# Side-chain swaps in a minibinder against a dATP/dGTP diphosphohydrolase domain

The starting design is a 90-residue helical minibinder with a long C-terminal loop. Its target is a dATP/dGTP diphosphohydrolase N-terminal domain-containing protein.

Starting design: MSQEEIIRANLQEFVDFMSAKSPKVAELLAQAGDNRKHLKRIVSYWANPPKLKALEEALAEKGDIAEAVDALAAQDDDYGGMFPSDDDEQ

Target: MSELPVDAKERKAIPLASGVLDYFTAALIEIAKVSKAGNDQHNPGQPLHWARGKSTDHSDTMLRHFVERGTVDTDGIRHSAKMAWRALALLQEELEAAGAPVSRGSRVTTTGEKKSA

Backbone model:
């Protein structure tokens, strides 16, 4: 499963803070800007959410940004940050297809019930 | 190096790589000539078989690689895979 284990020894074998957050702090900040920019463009004023519906363009979009790596896009966000976001999306979806729970930022509450306006 | 020089070098490297791996992609790239915008899209579509097929169909219809790529590129969105589908508006 792709959740941190409850057992402390098992958690030490998966050093999320020192192995990811500490290694890639600047990169993760730039990736967070990608999430915000996309949300501002398509869901202005709403909490961050990654919709999974027709999410079929990660690979080709990642390669477009790979070609332009080392440069800054017209919206001020680095192409390599957009590339990295898509690489994470690919991995996350692979893991979910293999049994990991859907990430918290993509979960949808039960369907069908809307409050009256 | 300027951003243009960086992009040109990155693109040429990837065009050479893809041309060696895929005769189909190499043929499409040859038609695009030196148009960086089109070369970038063609090499990326290798990673999305439905889009590559759609490009080939558009090329057959339009007879011009530039028009075919531009038609597909108009639908591309750097943030497209991150958002609710049109179905969420219902």
């Amino acid at each position: 499963m792709s959740e941190l284990p409850v057992d402390a020894k098992e958690r030490k074998a998966i050093p999320l803070a020192s192995g990811v957050l500490d290694y890639f702090t600047a990169a993760l900040i730039e990736i967070a800007k990608v999430s915000k920019a996309g949300n501002d463009q398509h869901n202005p004023g709403q909490p961050l959410h990654w919709a999974r519906g027709k999410s079929t363009d990660h690979s080709d979009t990642m390669l477009r940004h790979f070609v332009e790596r080392g440069t800054v896009d017209t919206d001020g966000i680095r192409h390599s940050a957009k590339m990295a976001w898509r690489a994470l999306a690919l991995l996350q979806e692979e893991l979910e297809a293999a049994g990991a729970p859907v990430s918290r930022g993509s979960r949808v509450t039960t369907t069908g019930e809307k409050k009256s306006a | 190096m300027s951003q243009e020089e960086i992009i040109r070098a990155n693109l040429q490297e990837f065009v050479d790589f893809m041309s060696a791996k895929s005769p189909k992609v190499a043929e499409l790239l040859a038609q695009a000539g030196d148009n960086r915008k089109h070369l970038k899209r063609i090499v990326s579509y290798w990673a999305n078989p439905p889009k590559l097929k759609a490009l080939e169909e558009a090329l057959a219809e339009k007879g011009d690689i530039a028009e075919a790529v531009d038609a597909l590129a108009a639908q591309d969105d750097d943030y497209g895979g991150m958002f609710p589908s049109d179905d969420d508006e219902q």

Binder helix 1 lies along the target from Leu63 to Val72, while helix 3 and the residues just after it meet target Asp60, Arg64 and their neighbors. The binder's loop, from Asp76 onward, reaches across target His42, Lys82 and Trp85. All structures and binding effects described here come from computation, not from experiment.

Each mutant is built on, and compared with, the best design so far, called the template.

## 1. Pro84→Glu and Asp86→Glu

In the binder's loop, Pro84 rests on target Asn43 and Ala51, and Asp86 has no stable partner. The mutant performs about like the template in silico and is set aside. Glu84 lies against target His42 instead, and Glu86 grazes target Lys54.

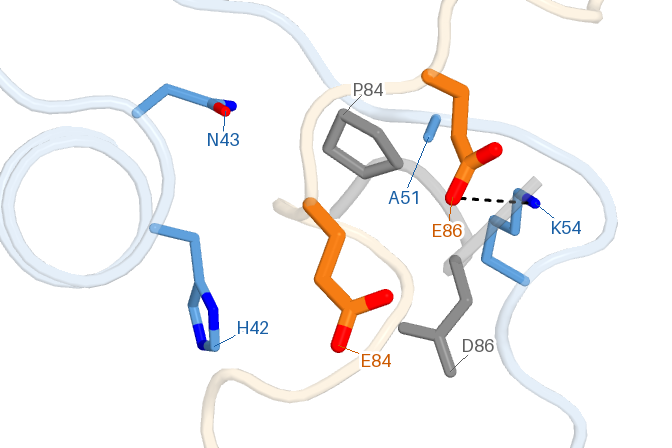
Pro84→Glu and Asp86→Glu near target His42, Asn43, Ala51 and Lys54, with old side chains gray, new ones orange and target residues blue. These views use one predicted model apiece and draw its polar contacts as dashes; the text goes by what most predictions agree on, which may be fewer bonds.

## 2. Asp87→Lys

Binder Asp87, farther along the loop, makes no lasting target contact. Predicted binding is essentially unchanged, so the template stays. Lys87 finds no partner either, which may be why reversing the charge matters little.

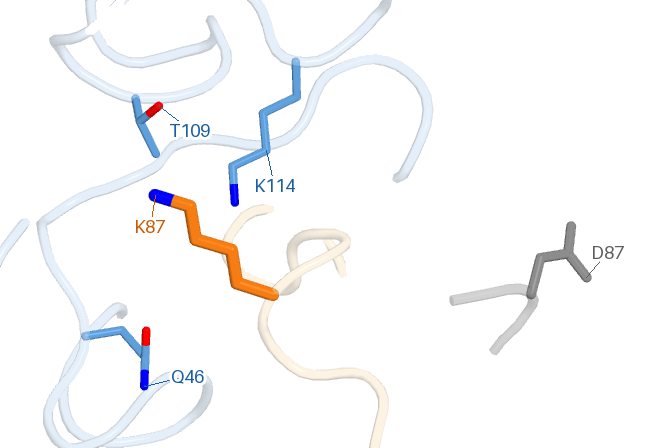
Asp87→Lys near target Gln46, Thr109 and Lys114, with the old binder overlaid on the new pose.

## 3. Asn48→Arg

Just past helix 3, binder Asn48 hydrogen-bonds to target Asp60 and the backbone of target Thr56. The swap is disfavored by the calculation and dropped. The mutant cannot be placed reliably, but arginine is plausibly too long to reproduce those close hydrogen bonds.

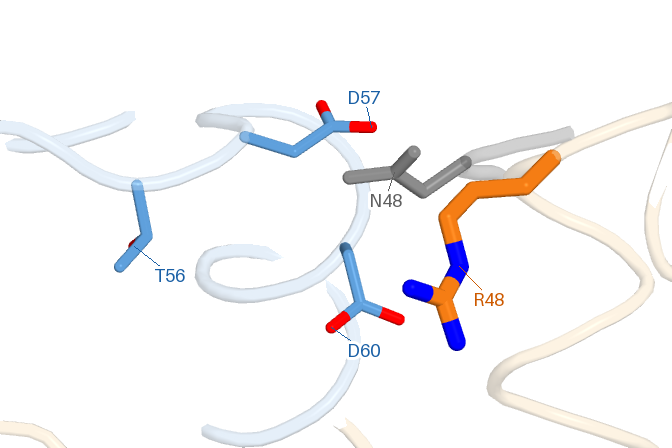
Asn48→Arg beside target Thr56, Asp57 and Asp60.

## 4. Ser44→Phe

Ser44, on binder helix 3, nestles against target Asp60, Leu63 and Arg64. This mutant is predicted to bind worse and is discarded. Its position on the target is uncertain; a phenyl ring may not fit where serine does.

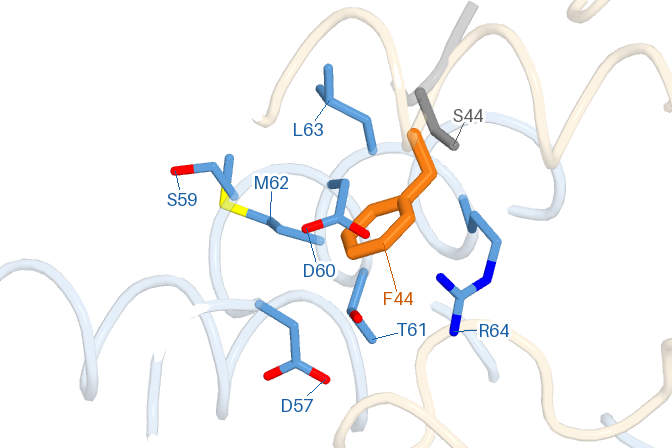
Ser44→Phe overlaid on the earlier pose, among target residues including Asp60, Leu63 and Arg64.

## 5. Ile7→Lys and Arg41→Tyr

Ile7 of binder helix 1 touches target Glu68 and Thr71, while Arg41 of helix 3 lies against the like-charged target Arg64. The mutant outperforms the template in silico and replaces it. Both new residues keep the old packing partners, and binder Ser44 gains a hydrogen bond to target Arg64. Tyr41 probably relieves repulsion and Lys7 may complement the acidic Glu68, but this mutant cannot separate their effects.

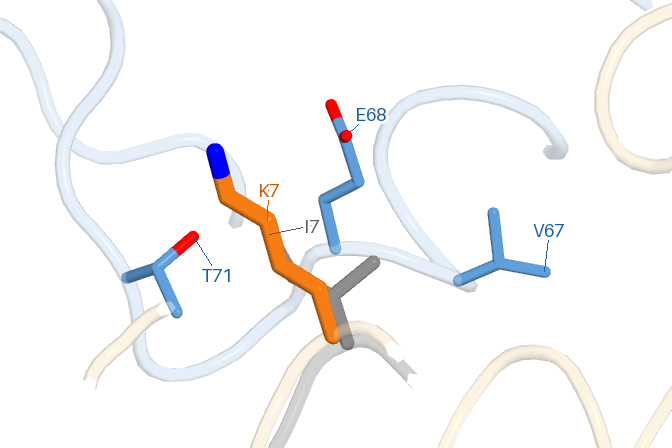
Ile7→Lys beside target Val67, Glu68 and Thr71.

## 6. Tyr79→Met and Gln90→Tyr

The binder's loop residue Tyr79 contacts target Val34, Ala37, Gly38 and Lys82, and hydrogen-bonds to target Asp75 and Lys82. Gln90, at the binder's end, has no regular partner. The pair is predicted to weaken binding greatly and is not kept. No dependable pose emerges. Methionine lacks tyrosine's ring and hydroxyl, a likely cause, though Tyr90 may contribute.

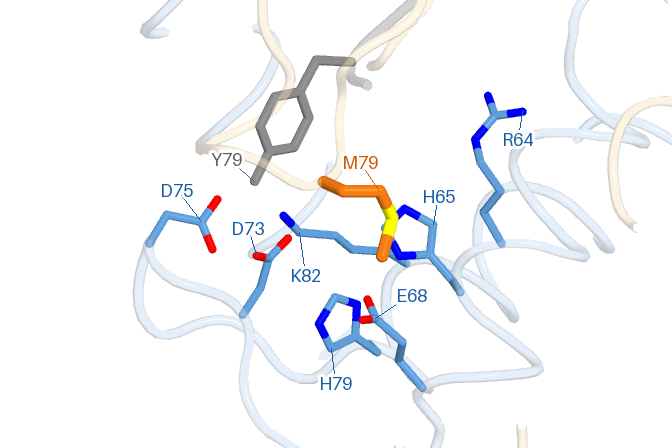
Tyr79→Met overlaid on the earlier pose, near target His65, Asp75 and Lys82.

## 7. Ala47→Lys and Gln90→Asn

Ala47 of binder helix 3 sits against target Ser59 and Leu63, whereas binder Gln90 is unengaged. The calculation strongly disfavors the mutant, leaving the template in place. The modelled arrangement is unreliable. Crowding a long, charged lysine into alanine's space could be responsible, but neither swap is tested alone.

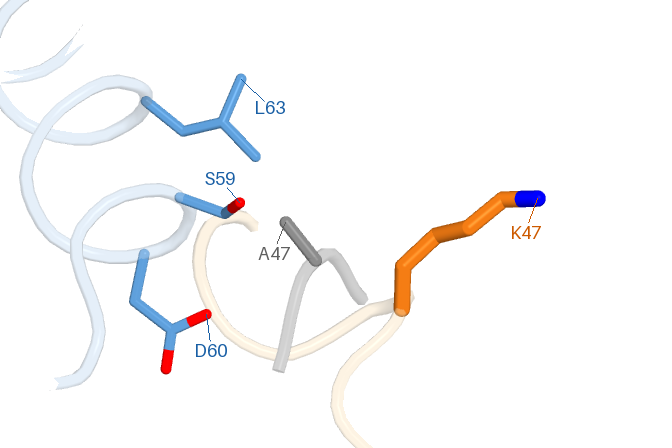
Ala47→Lys beside target Ser59, Asp60 and Leu63.

## 8. Glu13→Ile and Gly80→Asp

Glu13 of binder helix 1 forms a salt bridge with target Arg69, and Gly80 in the binder's loop brushes target Ser55 and Arg86. The mutant underperforms by a wide margin in silico and is dropped. With no trustworthy pose, the cause is open: isoleucine cannot make the salt bridge, and aspartate may disturb a loop shape that glycine allows.

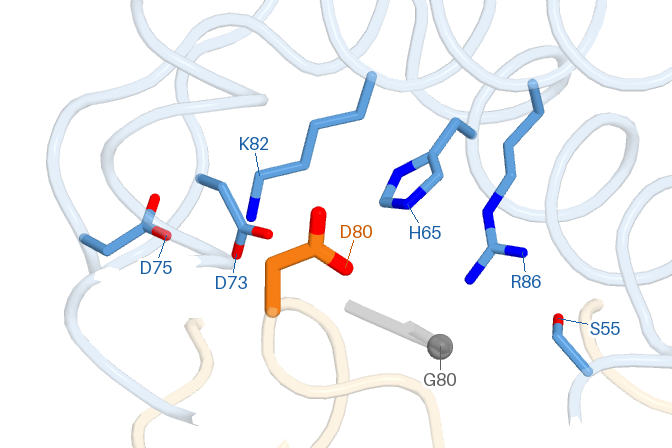
Gly80→Asp overlaid on the earlier pose, near target Ser55, Lys82 and Arg86.

## 9. Gln3→Tyr

Early in helix 1, binder Gln3 touches target Thr71 and hydrogen-bonds to the backbone of target Val72. The swap is computed to be roughly neutral and is not adopted. Tyr3 leans on both residues, perhaps making up in packing for the lost hydrogen bond.

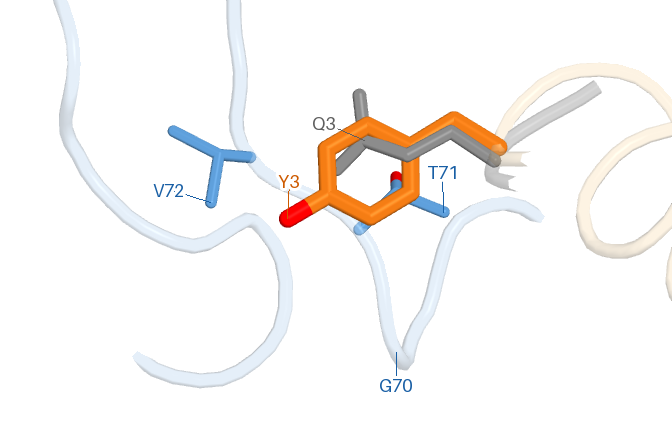
Gln3→Tyr beside target Gly70, Thr71 and Val72.

## 10. Arg36→Tyr

Arg36, on binder helix 3, has no persistent contact with the target. The swap is predicted to strengthen binding and joins the template. Tyr36 lies against target Glu68 and hydrogen-bonds to it, apparently putting an idle position to use.

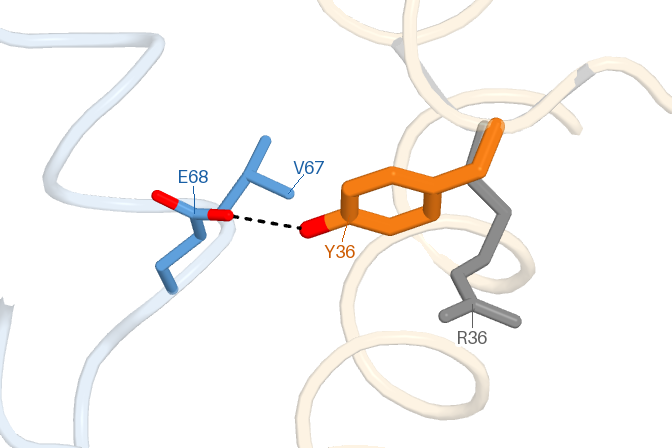
Arg36→Tyr beside target Val67 and Glu68.

## 11. Phe14→Ala and Lys21→Thr

On binder helix 1, Phe14 covers target Leu63, Phe66 and Val67, while Lys21 has no stable partner. The mutant is predicted to bind far better and becomes the template. Ala14 only skims target Val67, Thr21 stays unengaged, and binder Ala47 loses contact with target Leu63. These contacts do not explain the gain, and neither swap can be credited alone.

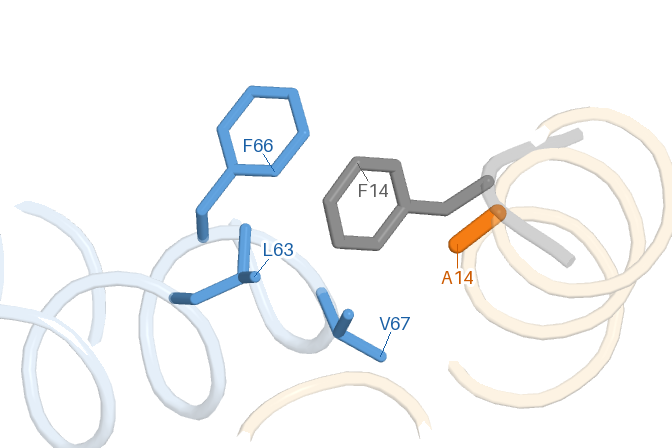
Phe14→Ala facing target Leu63, Phe66 and Val67.

## 12. Ala71→Glu and Pro84→Glu

Ala71 of binder helix 5 makes no lasting target contact. Binder Pro84 now rests on target Ala51, and its backbone hydrogen-bonds to target Lys114. The calculation finds little difference, so the template stands. Glu71 gains no partner and Glu84 just brushes Ala51; new packing by binder Phe83 and Asp87 may offset the loss.

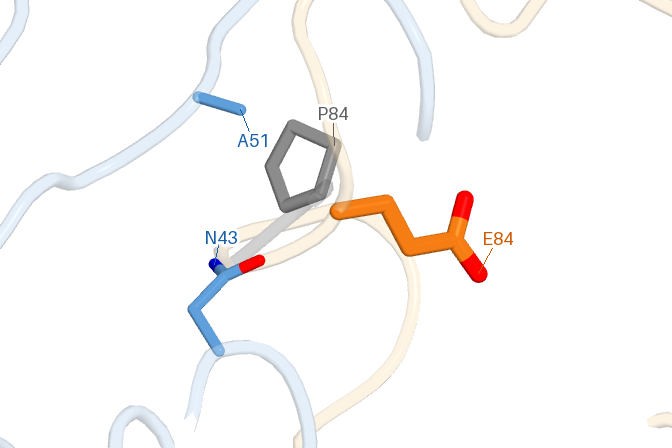
Pro84→Glu near target Asn43 and Ala51.

## 13. Pro84→Glu

Binder Pro84, with its contacts to target Ala51 and Lys114, is now swapped alone. The mutant is about level with the template in silico and is not retained. Glu84 only grazes target His49 and Ala51, suggesting that proline's contacts are dispensable.

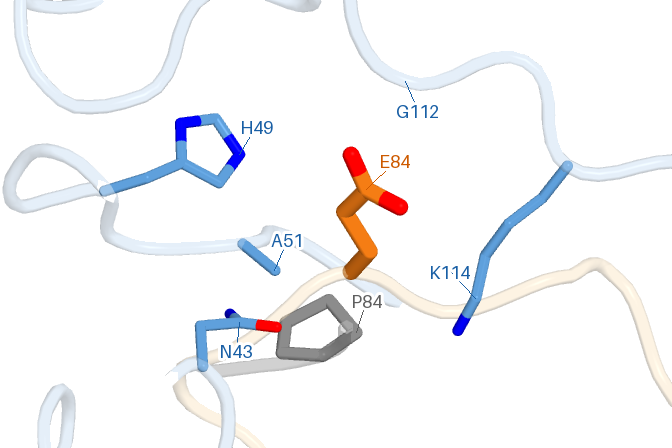
Pro84→Glu near target His49, Ala51 and Lys114.

## 14. Asp86→Glu

Binder Asp86 still lacks a regular target partner. Predicted binding hardly moves, and the template is kept. Glu86 is equally unattached, so a longer side chain with the same charge seems to add nothing.

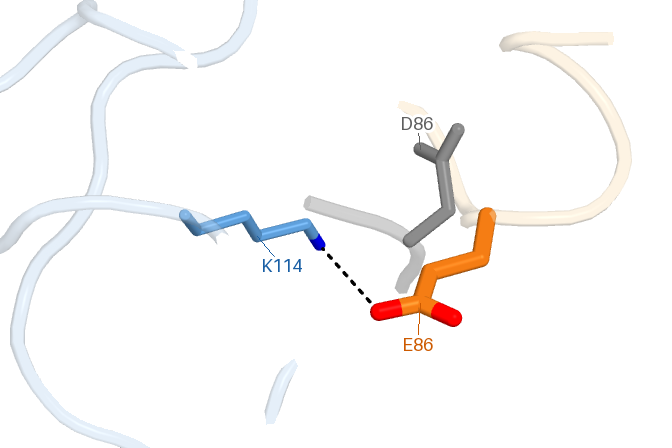
Asp86→Glu near target Lys114.

## 15. Asn48→Ser and Glu89→Tyr

Binder Asn48 hydrogen-bonds to target Thr56 and Asp60, while Glu89, near the binder's end, is unengaged. The pair is computed to be unfavorable and is discarded. Ser48 still touches Asp60 but loses the hydrogen bonds, and Tyr89 skims target Val108. Together with mutant 3, this suggests that asparagine's length and amide suit the site, although Tyr89 may share the blame.

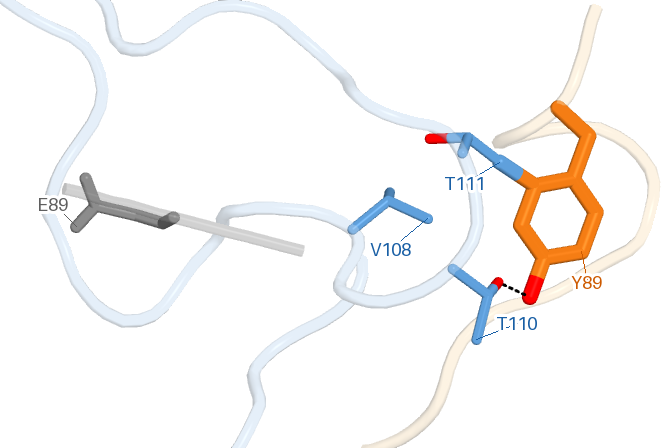
Glu89→Tyr near target Val108, Thr110 and Thr111, with the old binder overlaid on the new pose.

## 16. Lys7→Ile

Binder Lys7 touches target Glu68 and Thr71 and, in this template, forms a salt bridge with Glu68. Restoring isoleucine is predicted to weaken binding, so lysine stays. Ile7 keeps the packing without the salt bridge, which points to the charge as lysine's advantage.

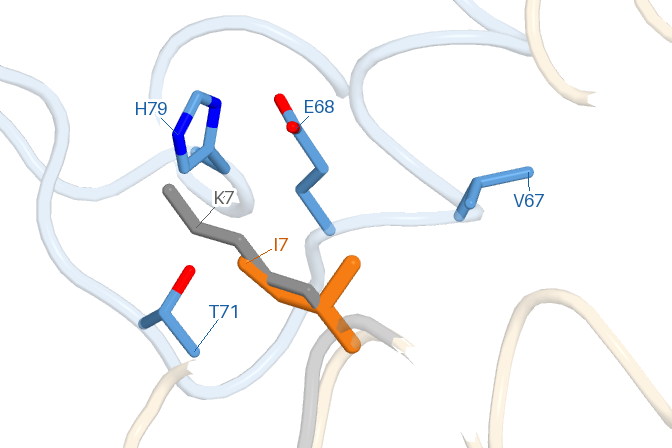
Lys7→Ile near target Val67, Glu68, Thr71 and His79.

## 17. Lys51→Met and Glu89→Asp

Lys51 of binder helix 4 forms a salt bridge with target Asp60, close to the like-charged target Arg64. Binder Glu89 has no stable partner. The mutant underperforms in silico and is dropped. Met51 loses hold of the target, and Asp89 lightly touches target Val108. The missing salt bridge is the likelier cause, though the swaps are not separated.

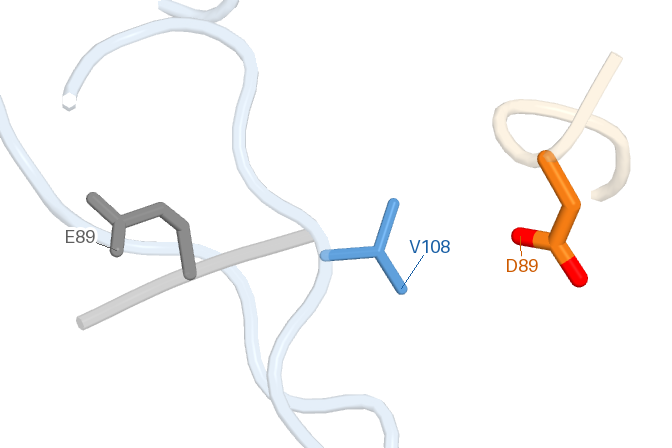
Glu89→Asp near target Val108, with the old binder overlaid on the new pose.

## 18. Glu13→Lys and Asp78→Ala

Binder Glu13 pairs with target Arg69. In the binder's loop, Asp78 forms a salt bridge with target Lys82 and hydrogen-bonds to target His65 and, through its backbone, target Arg86. The calculation disfavors the mutant, and the template holds. Lys13 puts a positive charge beside Arg69, and Ala78 keeps no lasting contact. Either change could account for the result.

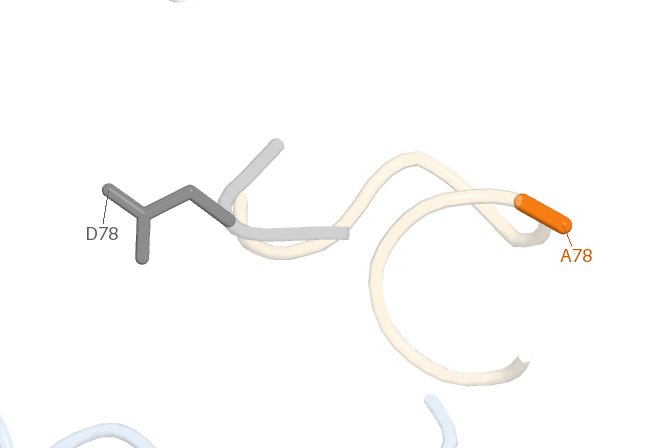
Asp78→Ala, with the old binder overlaid on the new pose and no target residue near enough to draw.

## The best design and what the target wants

The best design is mutant 11, which carries Ile7→Lys, Phe14→Ala, Lys21→Thr, Arg36→Tyr and Arg41→Tyr. It is predicted to bind far better than the starting design, and its interface is modelled with confidence.

Final design: MSQEEIKRANLQEAVDFMSATSPKVAELLAQAGDNYKHLKYIVSYWANPPKLKALEEALAEKGDIAEAVDALAAQDDDYGGMFPSDDDEQ

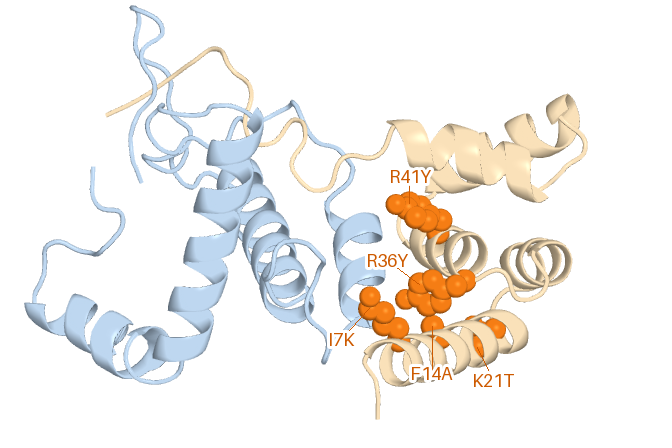
The final complex, with the target pale blue, the binder pale orange and side chains that differ from the start as orange spheres.

The predictions favor a binder that complements the target's charged stretch from Asp60 to Arg69. The clearest evidence is at target Glu68, where single swaps support both a positive Lys7 and a hydrogen-bonding Tyr36 on the binder. Near target Asp60, they favor a small residue at binder position 44 and asparagine at 48.

Paired swaps give more tentative support to binder Lys51 opposite target Asp60, binder Glu13 opposite target Arg69, and an uncharged binder Tyr41 against target Arg64. They likewise favor keeping the binder's small Ala47 and, in its loop, the acidic Asp78, aromatic Tyr79 and flexible Gly80. Binder Ala14 and Thr21 are strongly favored together, for unclear reasons.

The swaps at binder positions 3, 71, 84, 86 and 87 make little computed difference. The predictions argue against bulk at positions 44 and 47, against like charges facing the target's arginines, and against giving up the polar contacts at positions 7, 13, 48, 51, 78 and 79.